Designing a minibinder against replication protein A 14 kDa subunit B-like

The chemical problem at this site is how to cover a broad patch of aromatic and aliphatic side chains while accommodating the charged and polar groups around it. The target was the replication protein A 14 kDa subunit B-like protein from Solanaceae, and the binder was a helical protein of 64 residues. All structures and rankings here were computed, and no affinity was measured.

Target sequence: MDTSNPAVFVNAELLRSYVGRKVRAVIQVMRSDGGTVIGRSTDEQQIAVKGNPPGPLTTFVEVIGIADSNQSIRAEIWSNFGDTLDTHSYNHVCLLANGDYKHLFI

Starting binder: NDDMTPEEALEEIREVGKGNPEFAELYIELIRDEPFSAQILRILLRYMAERAAIEQAEEEEEEQ

Computed backbone of the complex, before any changes:
Amino acid sequence: MDTSNPAVFVNAELLRSYVGRKVRAVIQVMRSDGGTVIGRSTDEQQIAVKGNPPGPLTTFVEVIGIADSNQSIRAEIWSNFGDTLDTHSYNHVCLLANGDYKHLFI
Amino acid sequence: NDDMTPEEALEEIREVGKGNPEFAELYIELIRDEPFSAQILRILLRYMAERAAIEQAEEEEEEQ
């Protein structure tokens, strides 16, 4: 239940609470550096995403993987969301999924 | 893939609410302070489907 699927919605701040857990997050890709993608989370803080994307990334990408530190995810699945995303609403989903509606997500 | 209209999105919320009324409440809470986003609704619907599939697989494993 708590350490298995499904992947928990997180922003960068929430990520620190889920080290070792399966998470999902959206990033705005800032740069890629030899197996690590640096992106801006929906709460505007940076996270590092480790792994090899299956192809070129769009500006906004959802990653699913294991939180391997307070500020990094080792990605298993990469999903391109294109060049626009409602990051404020996505961040609100992260907050709800970890707050009043946690039982629907976790 | 933002091809869903607001009317179609409301219909989807109503259908989900039949089986999971708390999810409909969540979406209403989400849009209280945010503009409607078909992209976000689709993300949530996909998540709900993924979760249901995981729960079904766990139940089948236990019931072998």

Initially, binder L26 and L30, in helix 2, lay against a target surface that included V93, L96 and Y101. In helix 3, binder I43, L44 and Y47 covered target F9, F81 and F105 between them. Each trial altered the parent sequence, meaning the best design so far.

The first trial, L30M/S37A, decreased predicted affinity. Binder L30 had rested against target H92, V93 and L96, and the loop residue S37 against target D86. Methionine is more flexible than leucine and alanine lacks serine's hydroxyl, but the variant could not be placed reliably, and neither swap could be singled out.

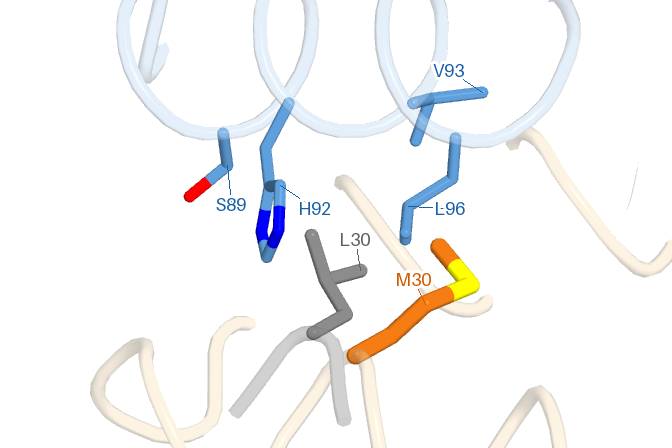
L30M near target H92, V93 and L96, with the old side chain gray, the new one orange and target residues blue. In every panel, a dashed line is a polar contact in that particular model; the text follows the consensus of the predictions, so the two can differ.

I43T underperformed in silico and gave no dependable model of the complex. Binder I43 had sat among target F9, F81 and Y90. Threonine is smaller and more polar, so in this parent it may have given up hydrophobic contact without compensation.

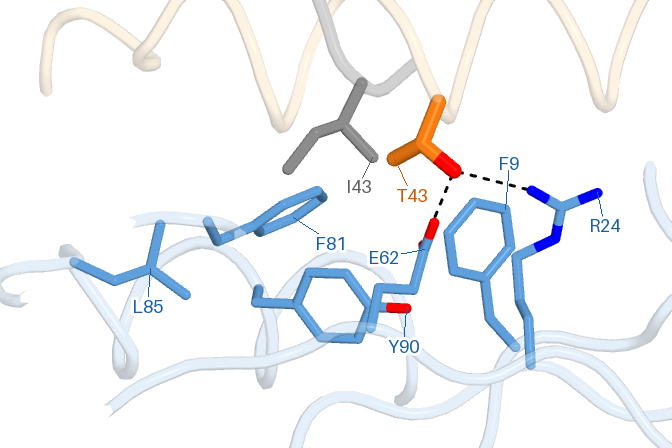
I43T with target F9, R24, E62, F81 and Y90.

With E34Q/E50D, predicted affinity held roughly steady. In the binder's loop, Q34 traded contact with target H88 for a hydrogen bond to H92. In helix 3, the shorter D50 hardly reached target R24, losing the salt bridge made by E50. Binder Y27 also took over from E22 at target L104. Gains and losses may have cancelled.

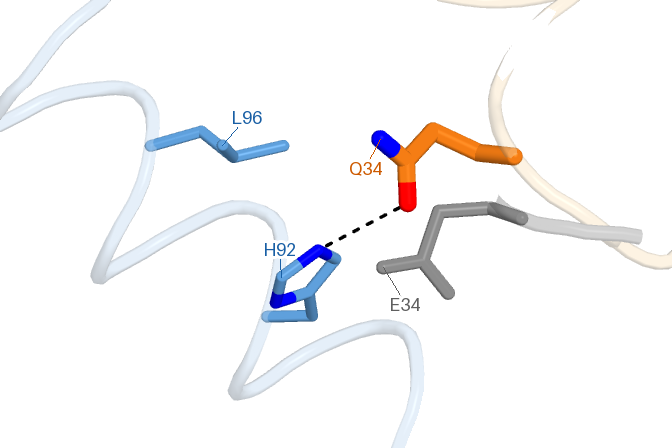
E34Q near target H92 and L96, with the old binder superposed on the new pose.

L30Y scored level with the parent sequence. The tyrosine kept target L96 and reached Y101, but left H92 and V93, while binder L44 lost target F105. This position evidently had room for a ring, without net benefit.

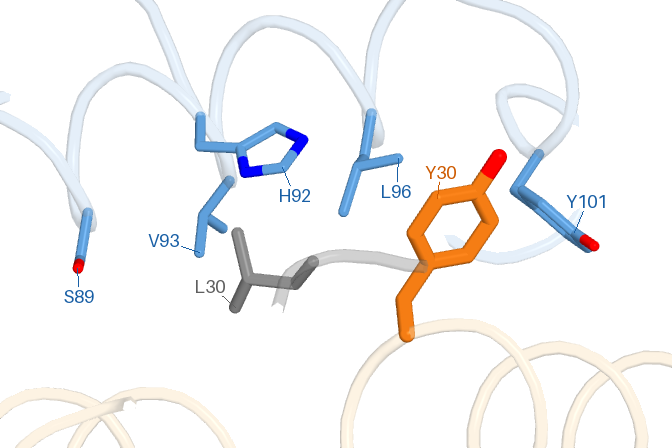
L30Y among target H92, V93, L96 and Y101.

E34D also left predicted binding essentially unchanged. Where glutamate had simply leaned against target H88, aspartate hydrogen-bonded to H88 and H92. Such bonds at an interface edge compete with water, which may explain why they added little.

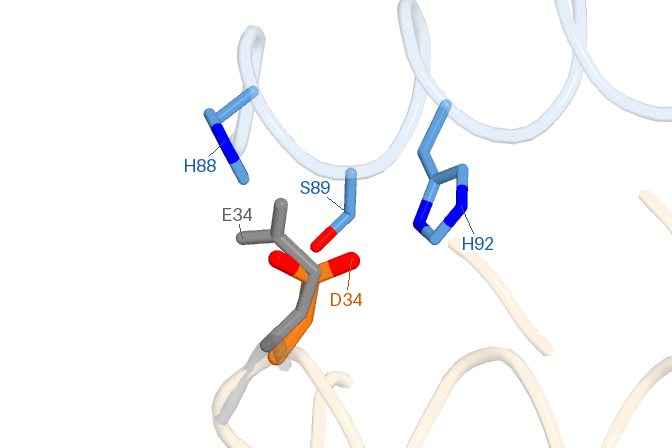
E34D beside target H88, S89 and H92.

L44Y was predicted to diminish binding. Binder L44 had fitted against target V93 and F105, and the variant had no trustworthy placement. A larger, rigid ring bearing a hydroxyl probably suited that nonpolar space poorly.

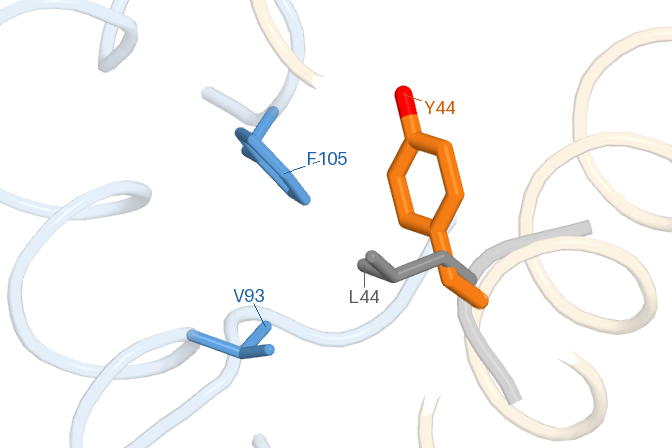
L44Y with target V93 and F105.

E25W/Q39M/Y47R scored far below the parent sequence. Binder E25 had only grazed target Y101, but Q39 had hydrogen-bonded to the backbone of target T84 and D86, and Y47 had covered target P6, F9, R24 and F105. Methionine cannot replace those amide bonds, and arginine brought positive charge toward R24. Either could have hurt, though no reliable complex emerged to show how.

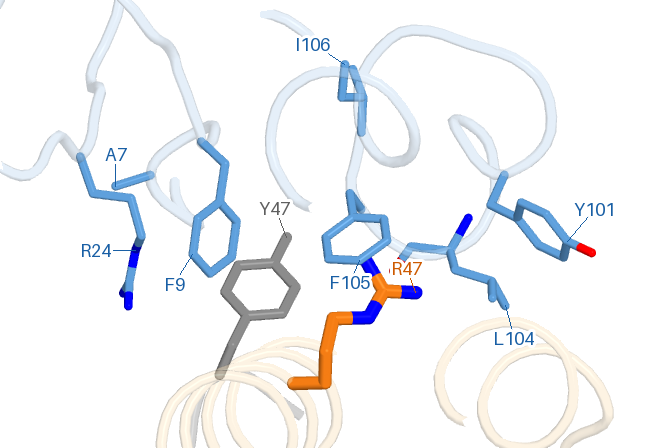
Y47R near target F9, R24 and F105, with the variant superposed on the earlier design's pose.

L26K made no appreciable difference to predicted affinity. Leucine had touched target L96, Y101, L104 and F105, whereas lysine kept only L104. Binder Y27 again replaced E22 at the interface, meeting target L104 and F105, and perhaps made up the loss.

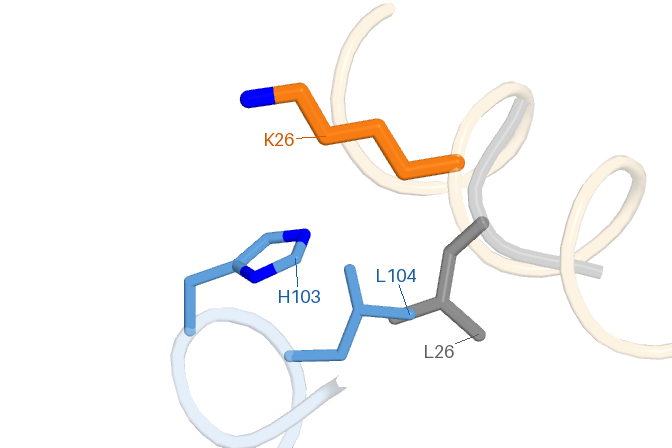
L26K beside target H103 and L104, with the old binder superposed on the new pose.

Predicted affinity fell with E29W/L30S/R51F, and the binder's placement became uncertain. The swaps put a bulky ring where binder E29 had met target Y101, shrank the hydrophobic L30, and removed the R51 side chain that had hydrogen-bonded to the backbone of target L104 and F105. Their separate costs remained unknown.

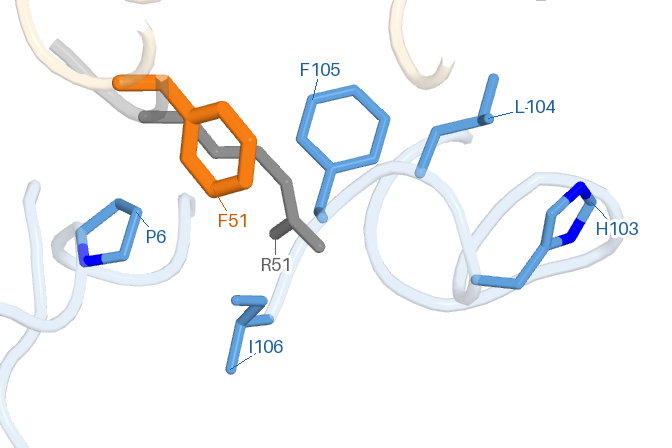
R51F near target P6, L104 and F105.

Y47F outperformed the starting design in silico and became the parent sequence. Phenylalanine kept the ring's contacts with target P6, F9, R24 and F105 while giving up the hydrogen bond to the F105 backbone. That bond may not have repaid the cost of stripping water from the hydroxyl. Binder Y27 also displaced E22 at target L104, but the same exchange had brought no gain in earlier trials.

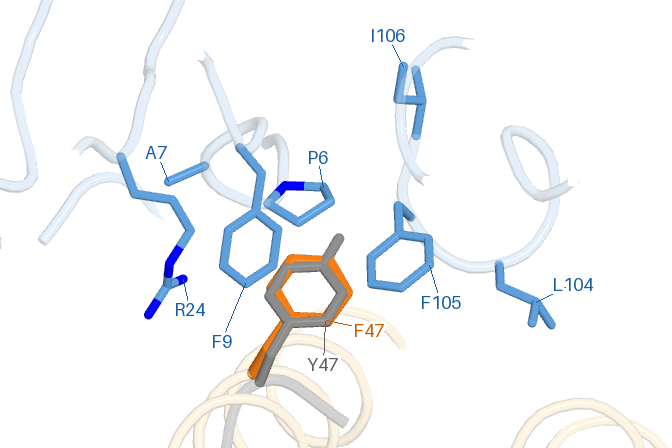
Y47F among target P6, F9, R24 and F105.

E22I lowered predicted affinity. In this parent, E22 of helix 2 had no stable partner on the target. Isoleucine reached target L104 and binder L26 gained F105, but binder Y27 lost both residues, including its hydrogen bond to the L104 backbone. The new hydrophobic contact may have come at the expense of a better one.

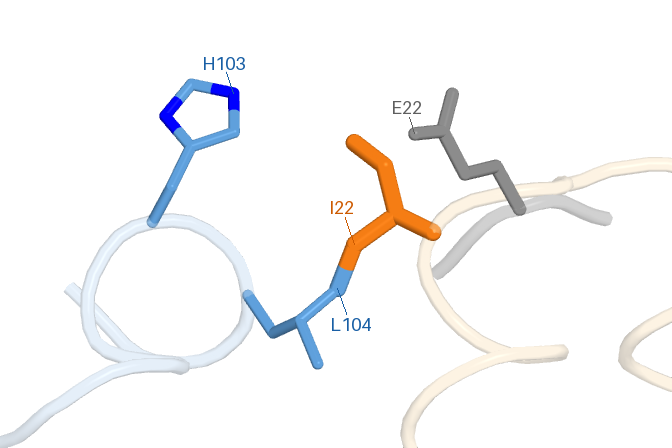
E22I beside target H103 and L104, with the old binder superposed on the new pose.

P35I/I43T was predicted to boost binding greatly and was carried forward. Binder P35 had made no lasting contact, whereas I35 reached from the loop to target S89, H92 and V93. T43 stayed against target F9 and F81, left Y90, and hydrogen-bonded to R24 and E62. The binder shifted, with E22 and L26 gaining contacts as Y27 withdrew. Since I43T alone had scored below the starting design, its value seemingly depended on context: I35, F47 or the new pose may have let its hydroxyl find partners. P35I was never tested alone.

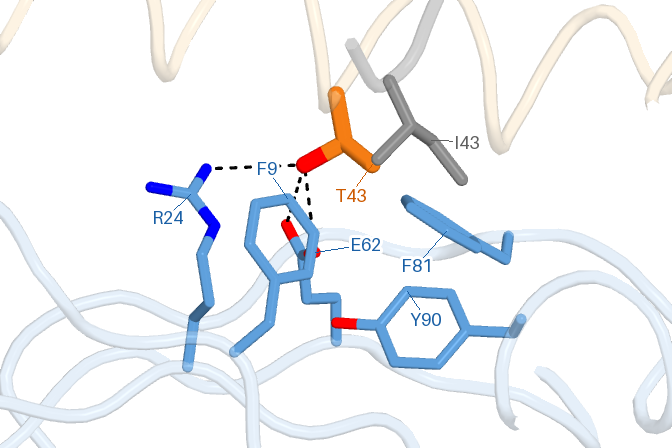
I43T with target F9, R24, E62, F81 and Y90.

E22I/E25D/Y27H, all in helix 2, underperformed the new parent in silico. I22 kept target L104 but lost H103, D25 lost a marginal contact with target Y101, and position 27 had no steady contact before or after. Binder L26 also lost target Y101 and F105, and I35 lost H92. This thinner coverage possibly outweighed a new bond from binder R51 to the target H103 backbone.

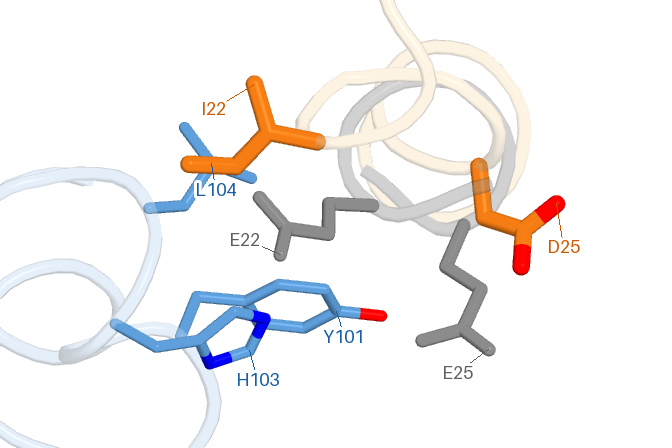
E22I and E25D near target Y101, H103 and L104.

Predicted affinity decreased sharply with F47R/R51L/E58F, all in helix 3. R47 still lay against target P6, F9 and F105 and bonded to the backbone of A7 and F105, but its charge sat close to target R24. L51 touched target F105 and gave up arginine's hydrogen bond to the L104 backbone, while F58 found no stable partner. Repulsion and the lost bond were plausible causes, though neither was isolated.

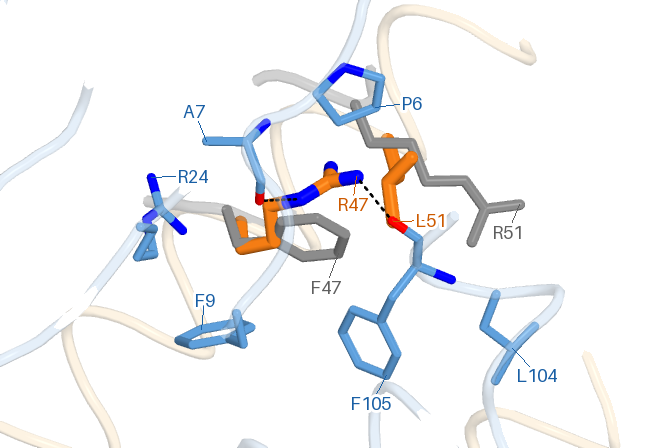
F47R and R51L among target P6, F9, R24, L104 and F105.

G19R/F23Y/I40V increased predicted affinity and became the parent sequence. Position 19, in helix 1, stayed clear of the target, and Y23 touched target L104 as F23 had. The smaller V40 kept target S89 and Y90 but released L85, while binder T43 gained Y90 and F47 traded L104 for R24. Helix 3 may have settled more snugly, but the contacts did not clearly explain the gain or assign it to one swap.

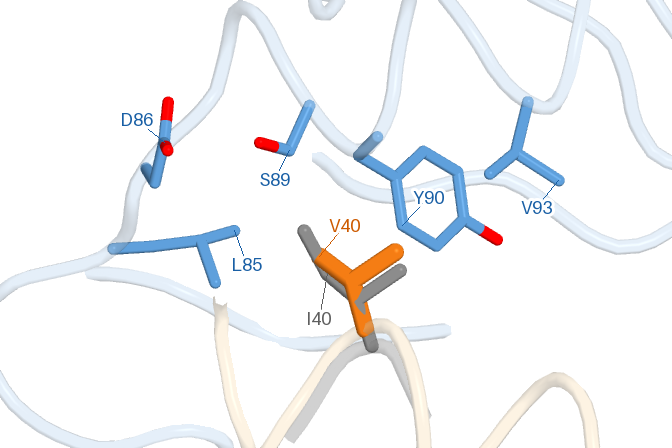
I40V with target L85, S89 and Y90.

E34D/E60A scored about the same as its parent and was not kept. Either acid at binder position 34 only brushed target S89, and position 60 had no steady contact, so the interface had little reason to respond.

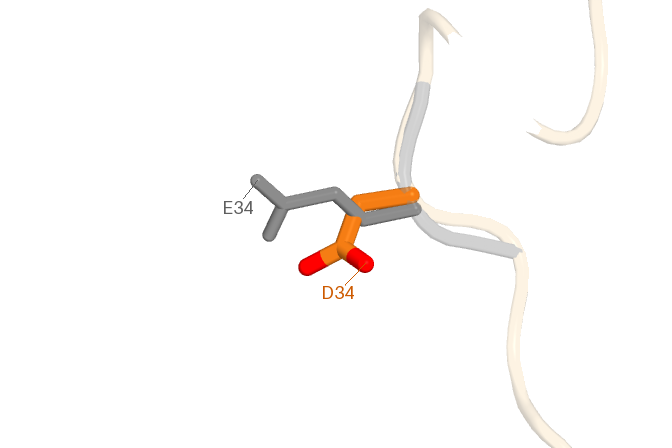
E34D, with no target residue close enough to be drawn.

The best design overall carried G19R/F23Y/P35I/I40V/I43T/Y47F. It scored far above the start, with a confidently predicted interface.

Final binder: NDDMTPEEALEEIREVGKRNPEYAELYIELIRDEIFSAQVLRTLLRFMAERAAIEQAEEEEEEQ

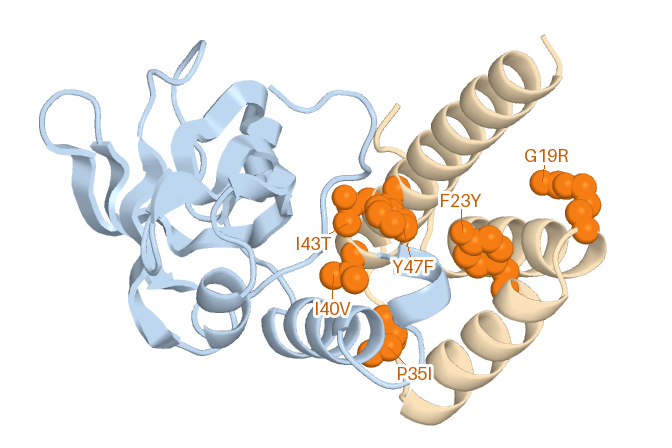
The final complex, with the target pale blue, the binder pale orange and the changed side chains as orange spheres.

The predictions favored a helix 3 with phenylalanine at binder position 47 over target P6, F9 and F105, leucine at 44 against F9 and F105, and a compact valine at 40 against S89 and Y90. Isoleucine at loop position 35 extended the interface to target S89 and H92. Threonine at 43 suited target R24 and E62, but was favored only in the company of I35 and F47.

Around that core, the best model retained binder E50 paired with target R24, and binder Q39 and R51 hydrogen-bonded to the target backbone. Binder E22, Y23, L26 and E29 covered the region of target Y101 and L104, although lysine at 26 and tyrosine at 30 had been tolerated in the starting design. The predictions argued against tyrosine at 44 and isoleucine at 22 and, less directly because other swaps came along, against arginine at 47 or a hydrophobic replacement for R51. Extra hydrogen bonds from position 34 offered no computed advantage.